# A nanobody against bacterial acyl carrier protein

The target is a bacterial acyl carrier protein, a small, acidic protein of the kind that carries growing acyl chains during fatty acid synthesis. The site is largely helical, with a hydrophobic patch bordered by charged side chains.

Target sequence: MENQEVFDKVVEILKPFAKNEEALGSISLDTSLQKDLEVNSARLVDIVLEIEDNFDIEVSDDDADQVSTVGDAVKLIVAATA

Starting nanobody (VHH) sequence: QVQLVESGGGLVQAGGSLRLSCAASGYTSSIKAMGWFRQAPGKEREGVAAMIVSRGITLYADSVKGRFTISRDKGKNTVYLQMDSLKPEDTATYYCAAKGYYYRGQPWPHWGQGTQVTVSS

The predicted pose of the binder on its target:
Amino acid sequence: MENQEVFDKVVEILKPFAKNEEALGSISLDTSLQKDLEVNSARLVDIVLEIEDNFDIEVSDDDADQVSTVGDAVKLIVAATA
Amino acid sequence: QVQLVESGGGLVQAGGSLRLSCAASGYTSSIKAMGWFRQAPGKEREGVAAMIVSRGITLYADSVKGRFTISRDKGKNTVYLQMDSLKPEDTATYYCAAKGYYYRGQPWPHWGQGTQVTVSS
């Protein structure tokens, strides 16, 4: 899938979980899920489940551990859907 | 109905360790994820660690990554939180929580009563 298409879908998945609306409004590839968007860490499981469902992929434990920014998530998804 | 019971909290010195347990009972076949939240006095409840039980995927708050480990006892619907290198800022009531299938954006529906963890300096 194209990087922009993946980015747009990831943003939509993140919206229900992001507490920092200001950071969500200026979201970019460098935006941190926990630090900037203030996503509750237990809700990261919800995000993983949404990603697997929306992109029809399986996220490994190693992959999940390496994701901290929006860009990390986009990269993982692009690689898994290539 | 799902019921969750936490245990293992207590008082510990900074640098010490504790292991929390959460036993699930009732309609446990509906559980897709289990996790730990904590709430300190005067603060909002925050997520600490969570697991997708079918695949064992684990996720952590940045503040505890490398110090806390969530794990699961296969066959007992029990999750554990191993807390190492404890700091005074880890002091909080720790709650176990669980969610079922097709849960989207909603608050987690099942919660335990909480167990107190106090880390002294």

Residues are numbered sequentially along each chain, not by an antibody scheme. All structures and binding effects described here are computed, and none has been measured.

The target's patch comprises A42, L44, V45, V48 and L49, with R43 and the acidic D46, E50, E52, D53 and D61 around it. The starting design, which is the first lead, meets this surface with CDR2, CDR3 and its framework. Every mutation is in the binder.

## Trial 1: M51W + G105M

M51 in CDR2 grazes target V45, while G105 in CDR3 brushes target P16, F17 and R43. The pair ranks worse than the starting design and is dropped. No reliable pose emerges; either larger side chain may crowd its surroundings.

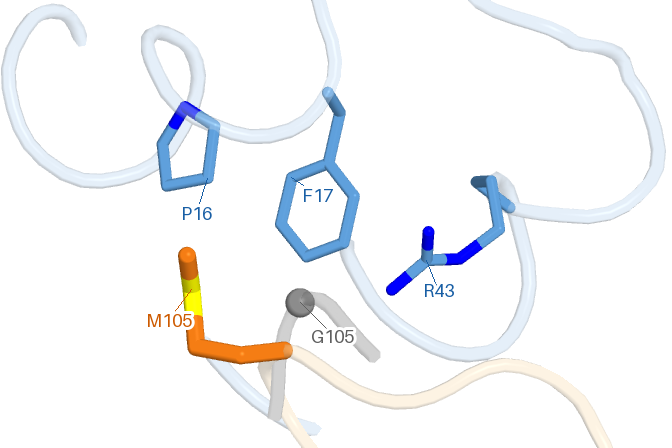
G105M near target P16, F17 and R43, with the old side chain gray, the new one orange and target residues blue. Each close-up shows one of several predicted models, with close polar atoms joined by dashes; the description keeps to bonds found in a majority of the models.

## Trial 2: R104Y + G105R

In CDR3, R104 forms a salt bridge with target E50, and G105 makes only glancing contact. The pair is predicted to be neutral and is not kept. Y104 lies against target D46, L49 and E50 and hydrogen-bonds to D53, while R105 takes over the bridge to E50. The relocated charge may compensate for the one removed.

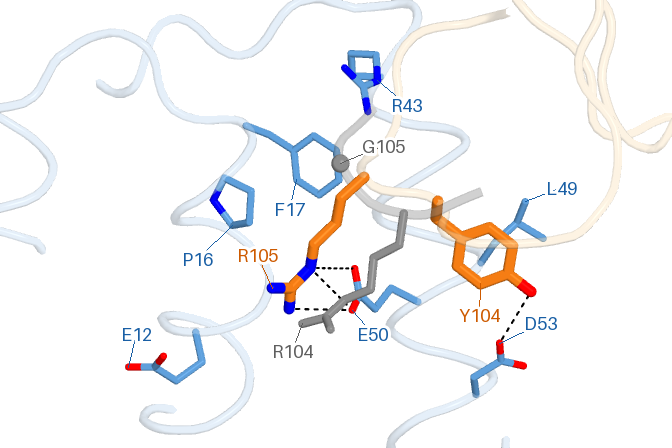
R104Y + G105R with target P16, R43, L49, E50 and D53.

## Trial 3: A50I

A50 in CDR2 rests against target A42 and V45. Isoleucine brings a large predicted loss. The binder can no longer be placed with confidence, suggesting that a branched side chain lacks room here despite the hydrophobic neighbors.

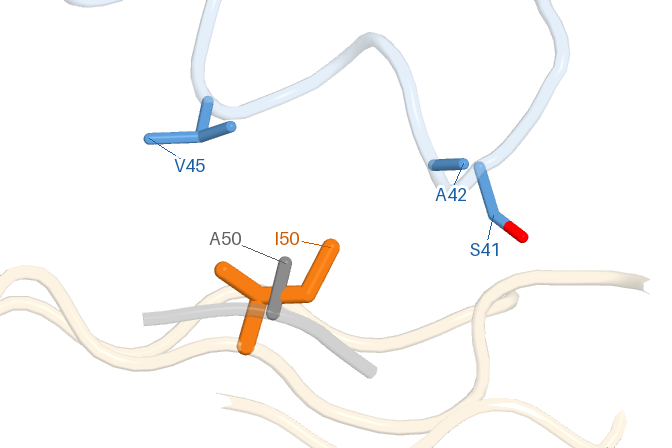
A50I beside target S41, A42 and V45.

## Trial 4: I52T + Y103R

I52 in CDR2 covers target V45, V48 and L49, whereas Y103 in CDR3 only skims target R43. The variant is less likely to bind, by the model, and its pose is uncertain. A smaller, polar threonine plausibly suits the patch poorly, but the new arginine could also repel target R43.

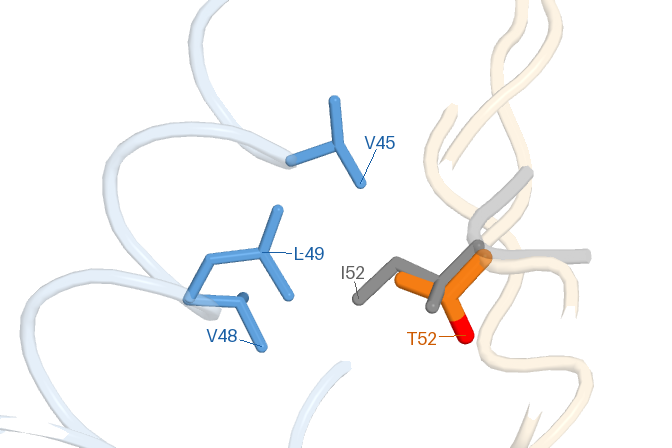
I52T facing target V45, V48 and L49.

## Trial 5: T58R + Q106G

T58 in CDR2 hydrogen-bonds to target D61, and Q106 in CDR3 has a backbone hydrogen bond to target R43. The pair ranks better and becomes the current lead. Both positions keep their backbone bonds, and R58 forms a salt bridge with D61. Binder W108 gains contact with target V45, while binder A50 loses its packing. Charge pairing is a plausible cause, though neither mutation is tested alone.

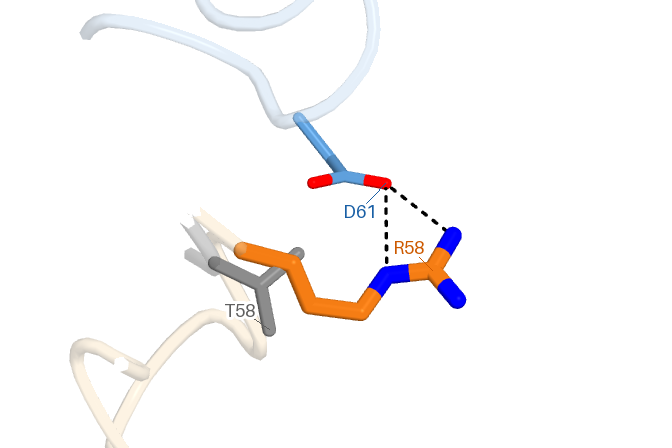
T58R next to target D61.

## Trial 6: I57M

I57 in CDR2 leans on target D61. Methionine is predicted to be strongly deleterious, so isoleucine stays. No dependable pose is found. The stiffer, β-branched isoleucine may support the loop in a way that flexible methionine cannot.

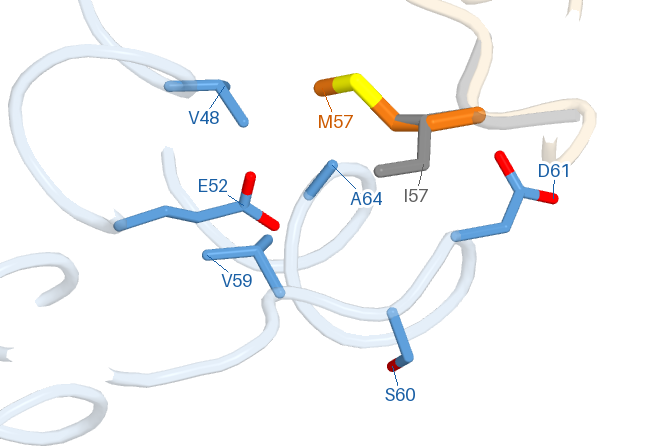
I57M laid onto the earlier design's pose, near target V48, V59, D61 and A64.

## Trial 7: L59M

L59 in CDR2 nestles against target L44, V45 and V48. The mutation is expected to reduce affinity. M59 retains L44 and V45 but loses V48, and CDR3 gives up contacts with target R43 and V45. Leucine's branched shape probably matters as well as its hydrophobicity.

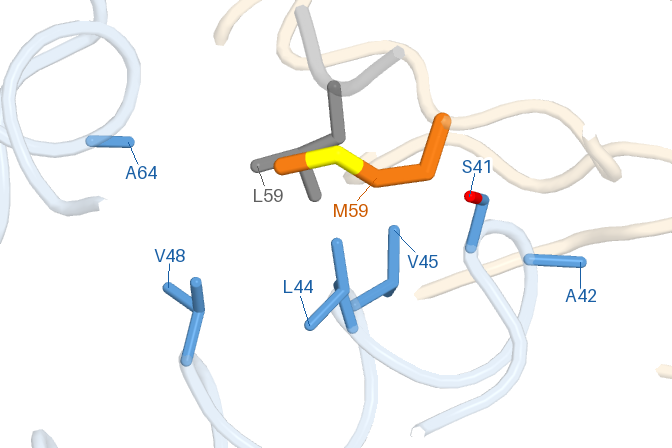
L59M among target L44, V45 and V48.

## Trial 8: K32E

K32 in CDR1 scarcely reaches target L49. The charge reversal is a predicted gain and joins the current lead. E32 now packs against L49, and binder A33 against target V45. No new salt bridge appears, so closer seating of CDR1 may be the reason.

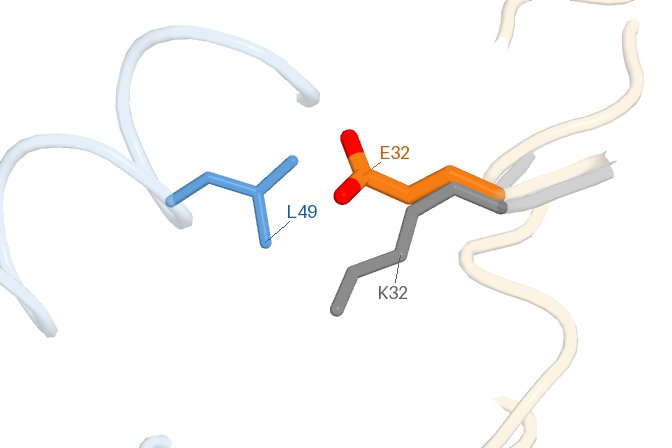
K32E beside target L49.

## Trial 9: R55K

R55 in CDR2 forms a salt bridge with target E52. Lysine ranks about level with the current lead, which keeps arginine. K55 preserves the bridge and packs against E52, suggesting that either positive group serves.

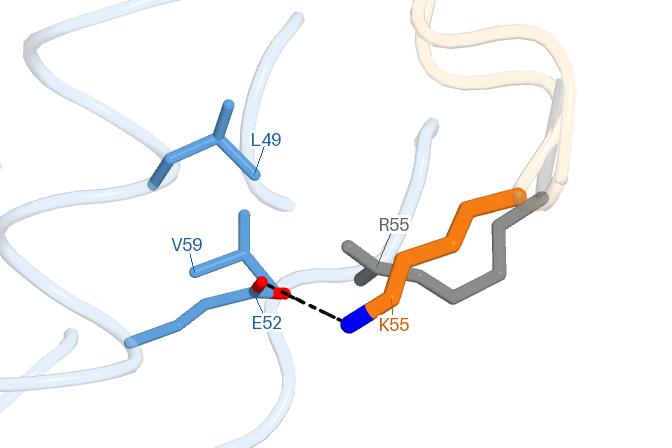
R55K with target L49, E52 and V59.

## Trial 10: R55W

The same arginine, paired with target E52, becomes tryptophan. The variant ranks far worse and yields no trustworthy pose. Losing the charge probably hurts, and the bulky ring may also be hard to accommodate.

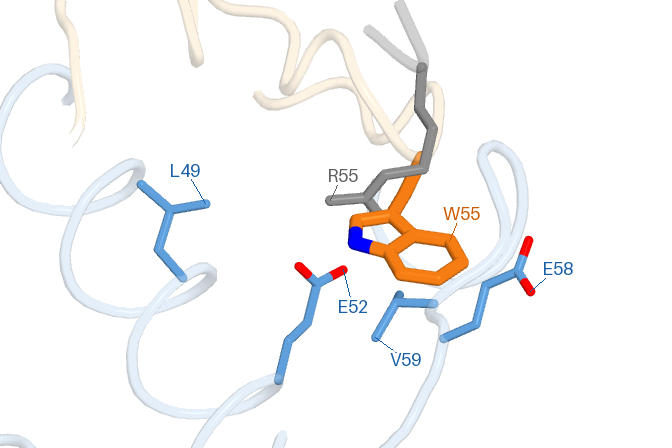
R55W with target L49, E52, E58 and V59.

## Trial 11: R55N

Asparagine next replaces R55 opposite target E52. The result is a predicted loss. N55 makes only marginal contact with target E52 and V59, and the salt bridge is gone. Together with lysine and tryptophan, this points to a need for reach and positive charge.

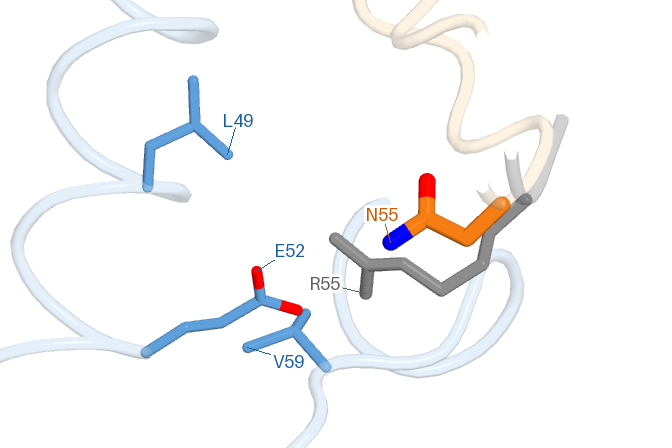
R55N with target L49, E52 and V59.

## Trial 12: R104E

In the current lead, R104 lies on target L49 and forms salt bridges with E50 and D53. Glutamate is predicted to be deleterious. E104 holds no lasting contact, and binder A33, G105 and W108 also lose interactions. Repulsion from the target's carboxylates is the likely cause.

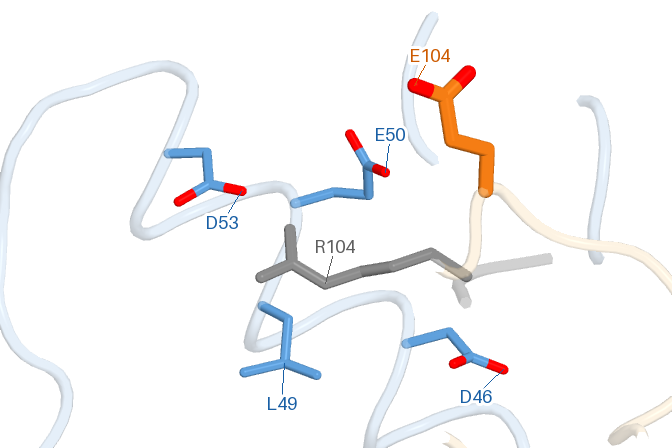
R104E opposite target D46, L49, E50 and D53.

## Trial 13: A33N

A33 in CDR1 touches target V45. Asparagine is predicted to be beneficial and is carried forward. N33 still touches V45, but binder E32 leaves target L49, binder R104 loses its bridge to target E50, and binder K99 approaches the like-charged target R43. These contacts do not explain the gain.

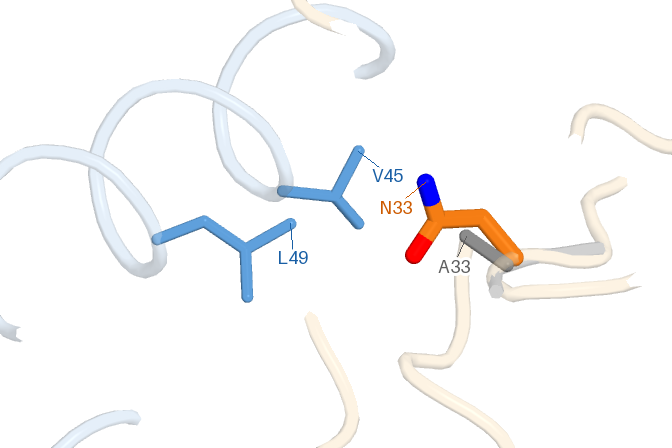
A33N beside target V45 and L49.

## Trial 14: S30G + R55K

S30 in CDR1 has no persistent target contact, while R55 pairs with target E52 and rests on E58. Predicted binding is essentially unchanged, and the current lead stands. G30 stays off the target and K55 keeps the salt bridge, again suggesting that lysine can substitute.

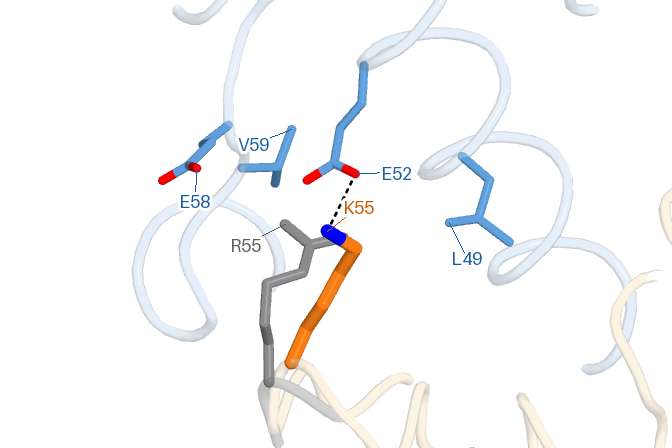
R55K near target L49, E52, E58 and V59.

## Trial 15: N33I + I57Y

N33 sits against target V45, and I57 against target D61. The double mutant is far less likely to bind, by the model, and has no well-defined pose. The earlier methionine result makes position 57 a suspect, but isoleucine at 33 may contribute.

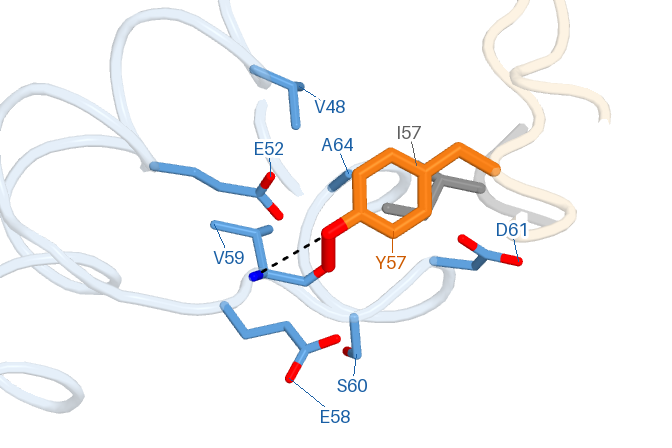
I57Y near target V48, E52, V59 and D61.

## Trial 16: S30G + Y103S

Neither S30 nor Y103 engages the target steadily in the current lead. The pair is predicted to be neutral and is not adopted. The replacements make no stable contact either, consistent with both positions lying outside the working interface.

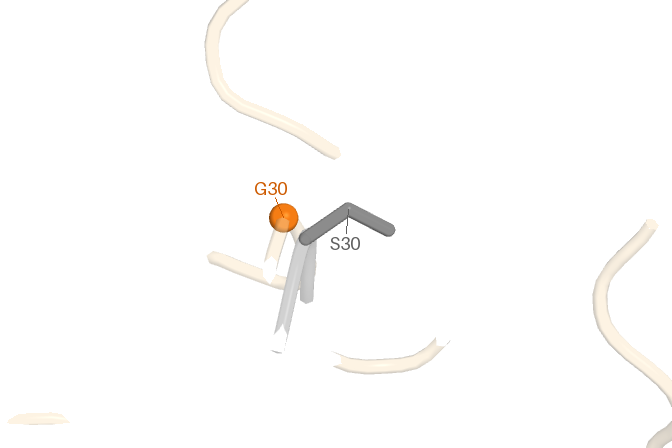
S30G, with no target residue close enough to be drawn.

## Trial 17: G56A

G56 in CDR2 lightly brushes target D61. Alanine ranks about the same, and glycine is retained. The contact stays faint, so the added methyl group appears to be tolerated without contributing.

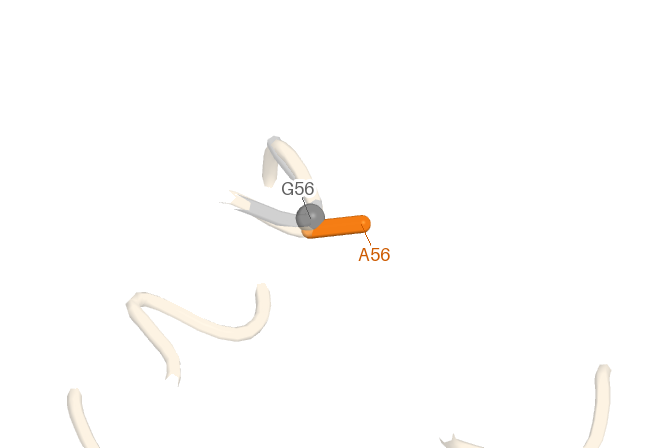
G56A, with no target residue within drawing distance.

## Trial 18: I52L

I52 spans target V45, V48 and L49. Its isomer leucine is expected to reduce affinity sharply and is rejected. L52 keeps only L49, and binder L59 also loses target V48. Moving the branch point apparently disrupts the fit across the patch.

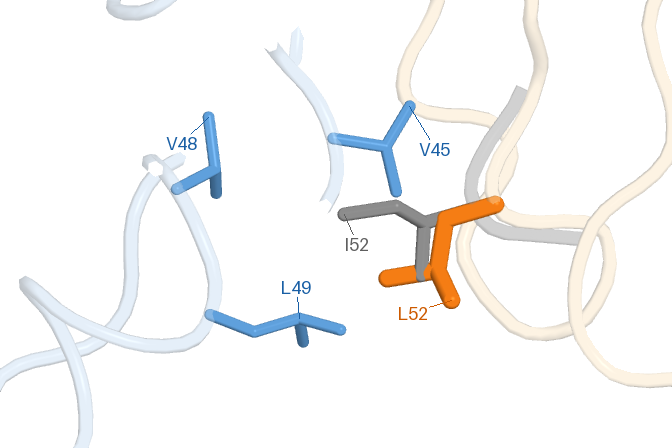
I52L against target V45, V48 and L49.

## The resulting design: K32E + A33N + T58R + Q106G

The best design overall is the lead from trial 13. It ranks far better than the start, and its interface is predicted with confidence.

Final sequence: QVQLVESGGGLVQAGGSLRLSCAASGYTSSIENMGWFRQAPGKEREGVAAMIVSRGIRLYADSVKGRFTISRDKGKNTVYLQMDSLKPEDTATYYCAAKGYYYRGGPWPHWGQGTQVTVSS

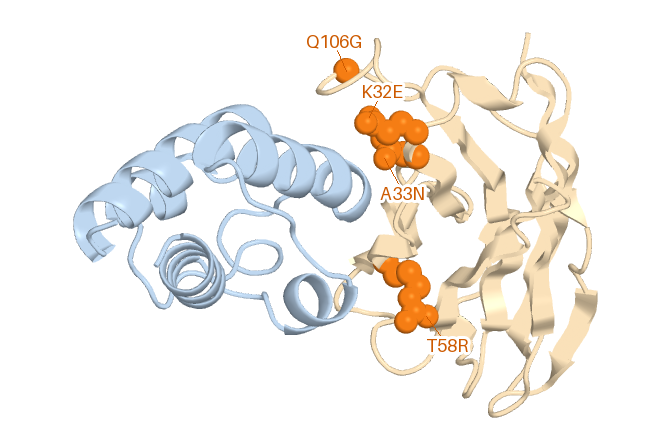
The whole final complex, with the target pale blue, the binder pale orange and side chains that differ from the start as orange spheres.

## What this target wants from a binder

The predictions favor a closely fitted, aliphatic CDR2: I52 and L59 over the target's L44, V45, V48 and L49, and I57 against target D61. Shape appears critical, since even conservative replacements at these positions rank worse. Binder N33 and F37 extend the packing to target V45 and A42, while framework hydrogen bonds reach target Q34, S41 and D65.

Around the patch, they favor long, positive side chains facing the target's acids. Binder R55 (or lysine) pairs with target E52, R58 with target D61, K99 with target D46, and R104 with target D53. This preference is local, since glutamate outranks lysine at binder position 32, and the predicted benefit of R58 is seen only together with G106.

The predictions argue against isoleucine's bulk at binder position 50, uncharged residues at 55, a negative charge at 104, and reshaping 52, 57 or 59. Positions 30, 56 and 103 tolerate the small residues tried, with no predicted gain.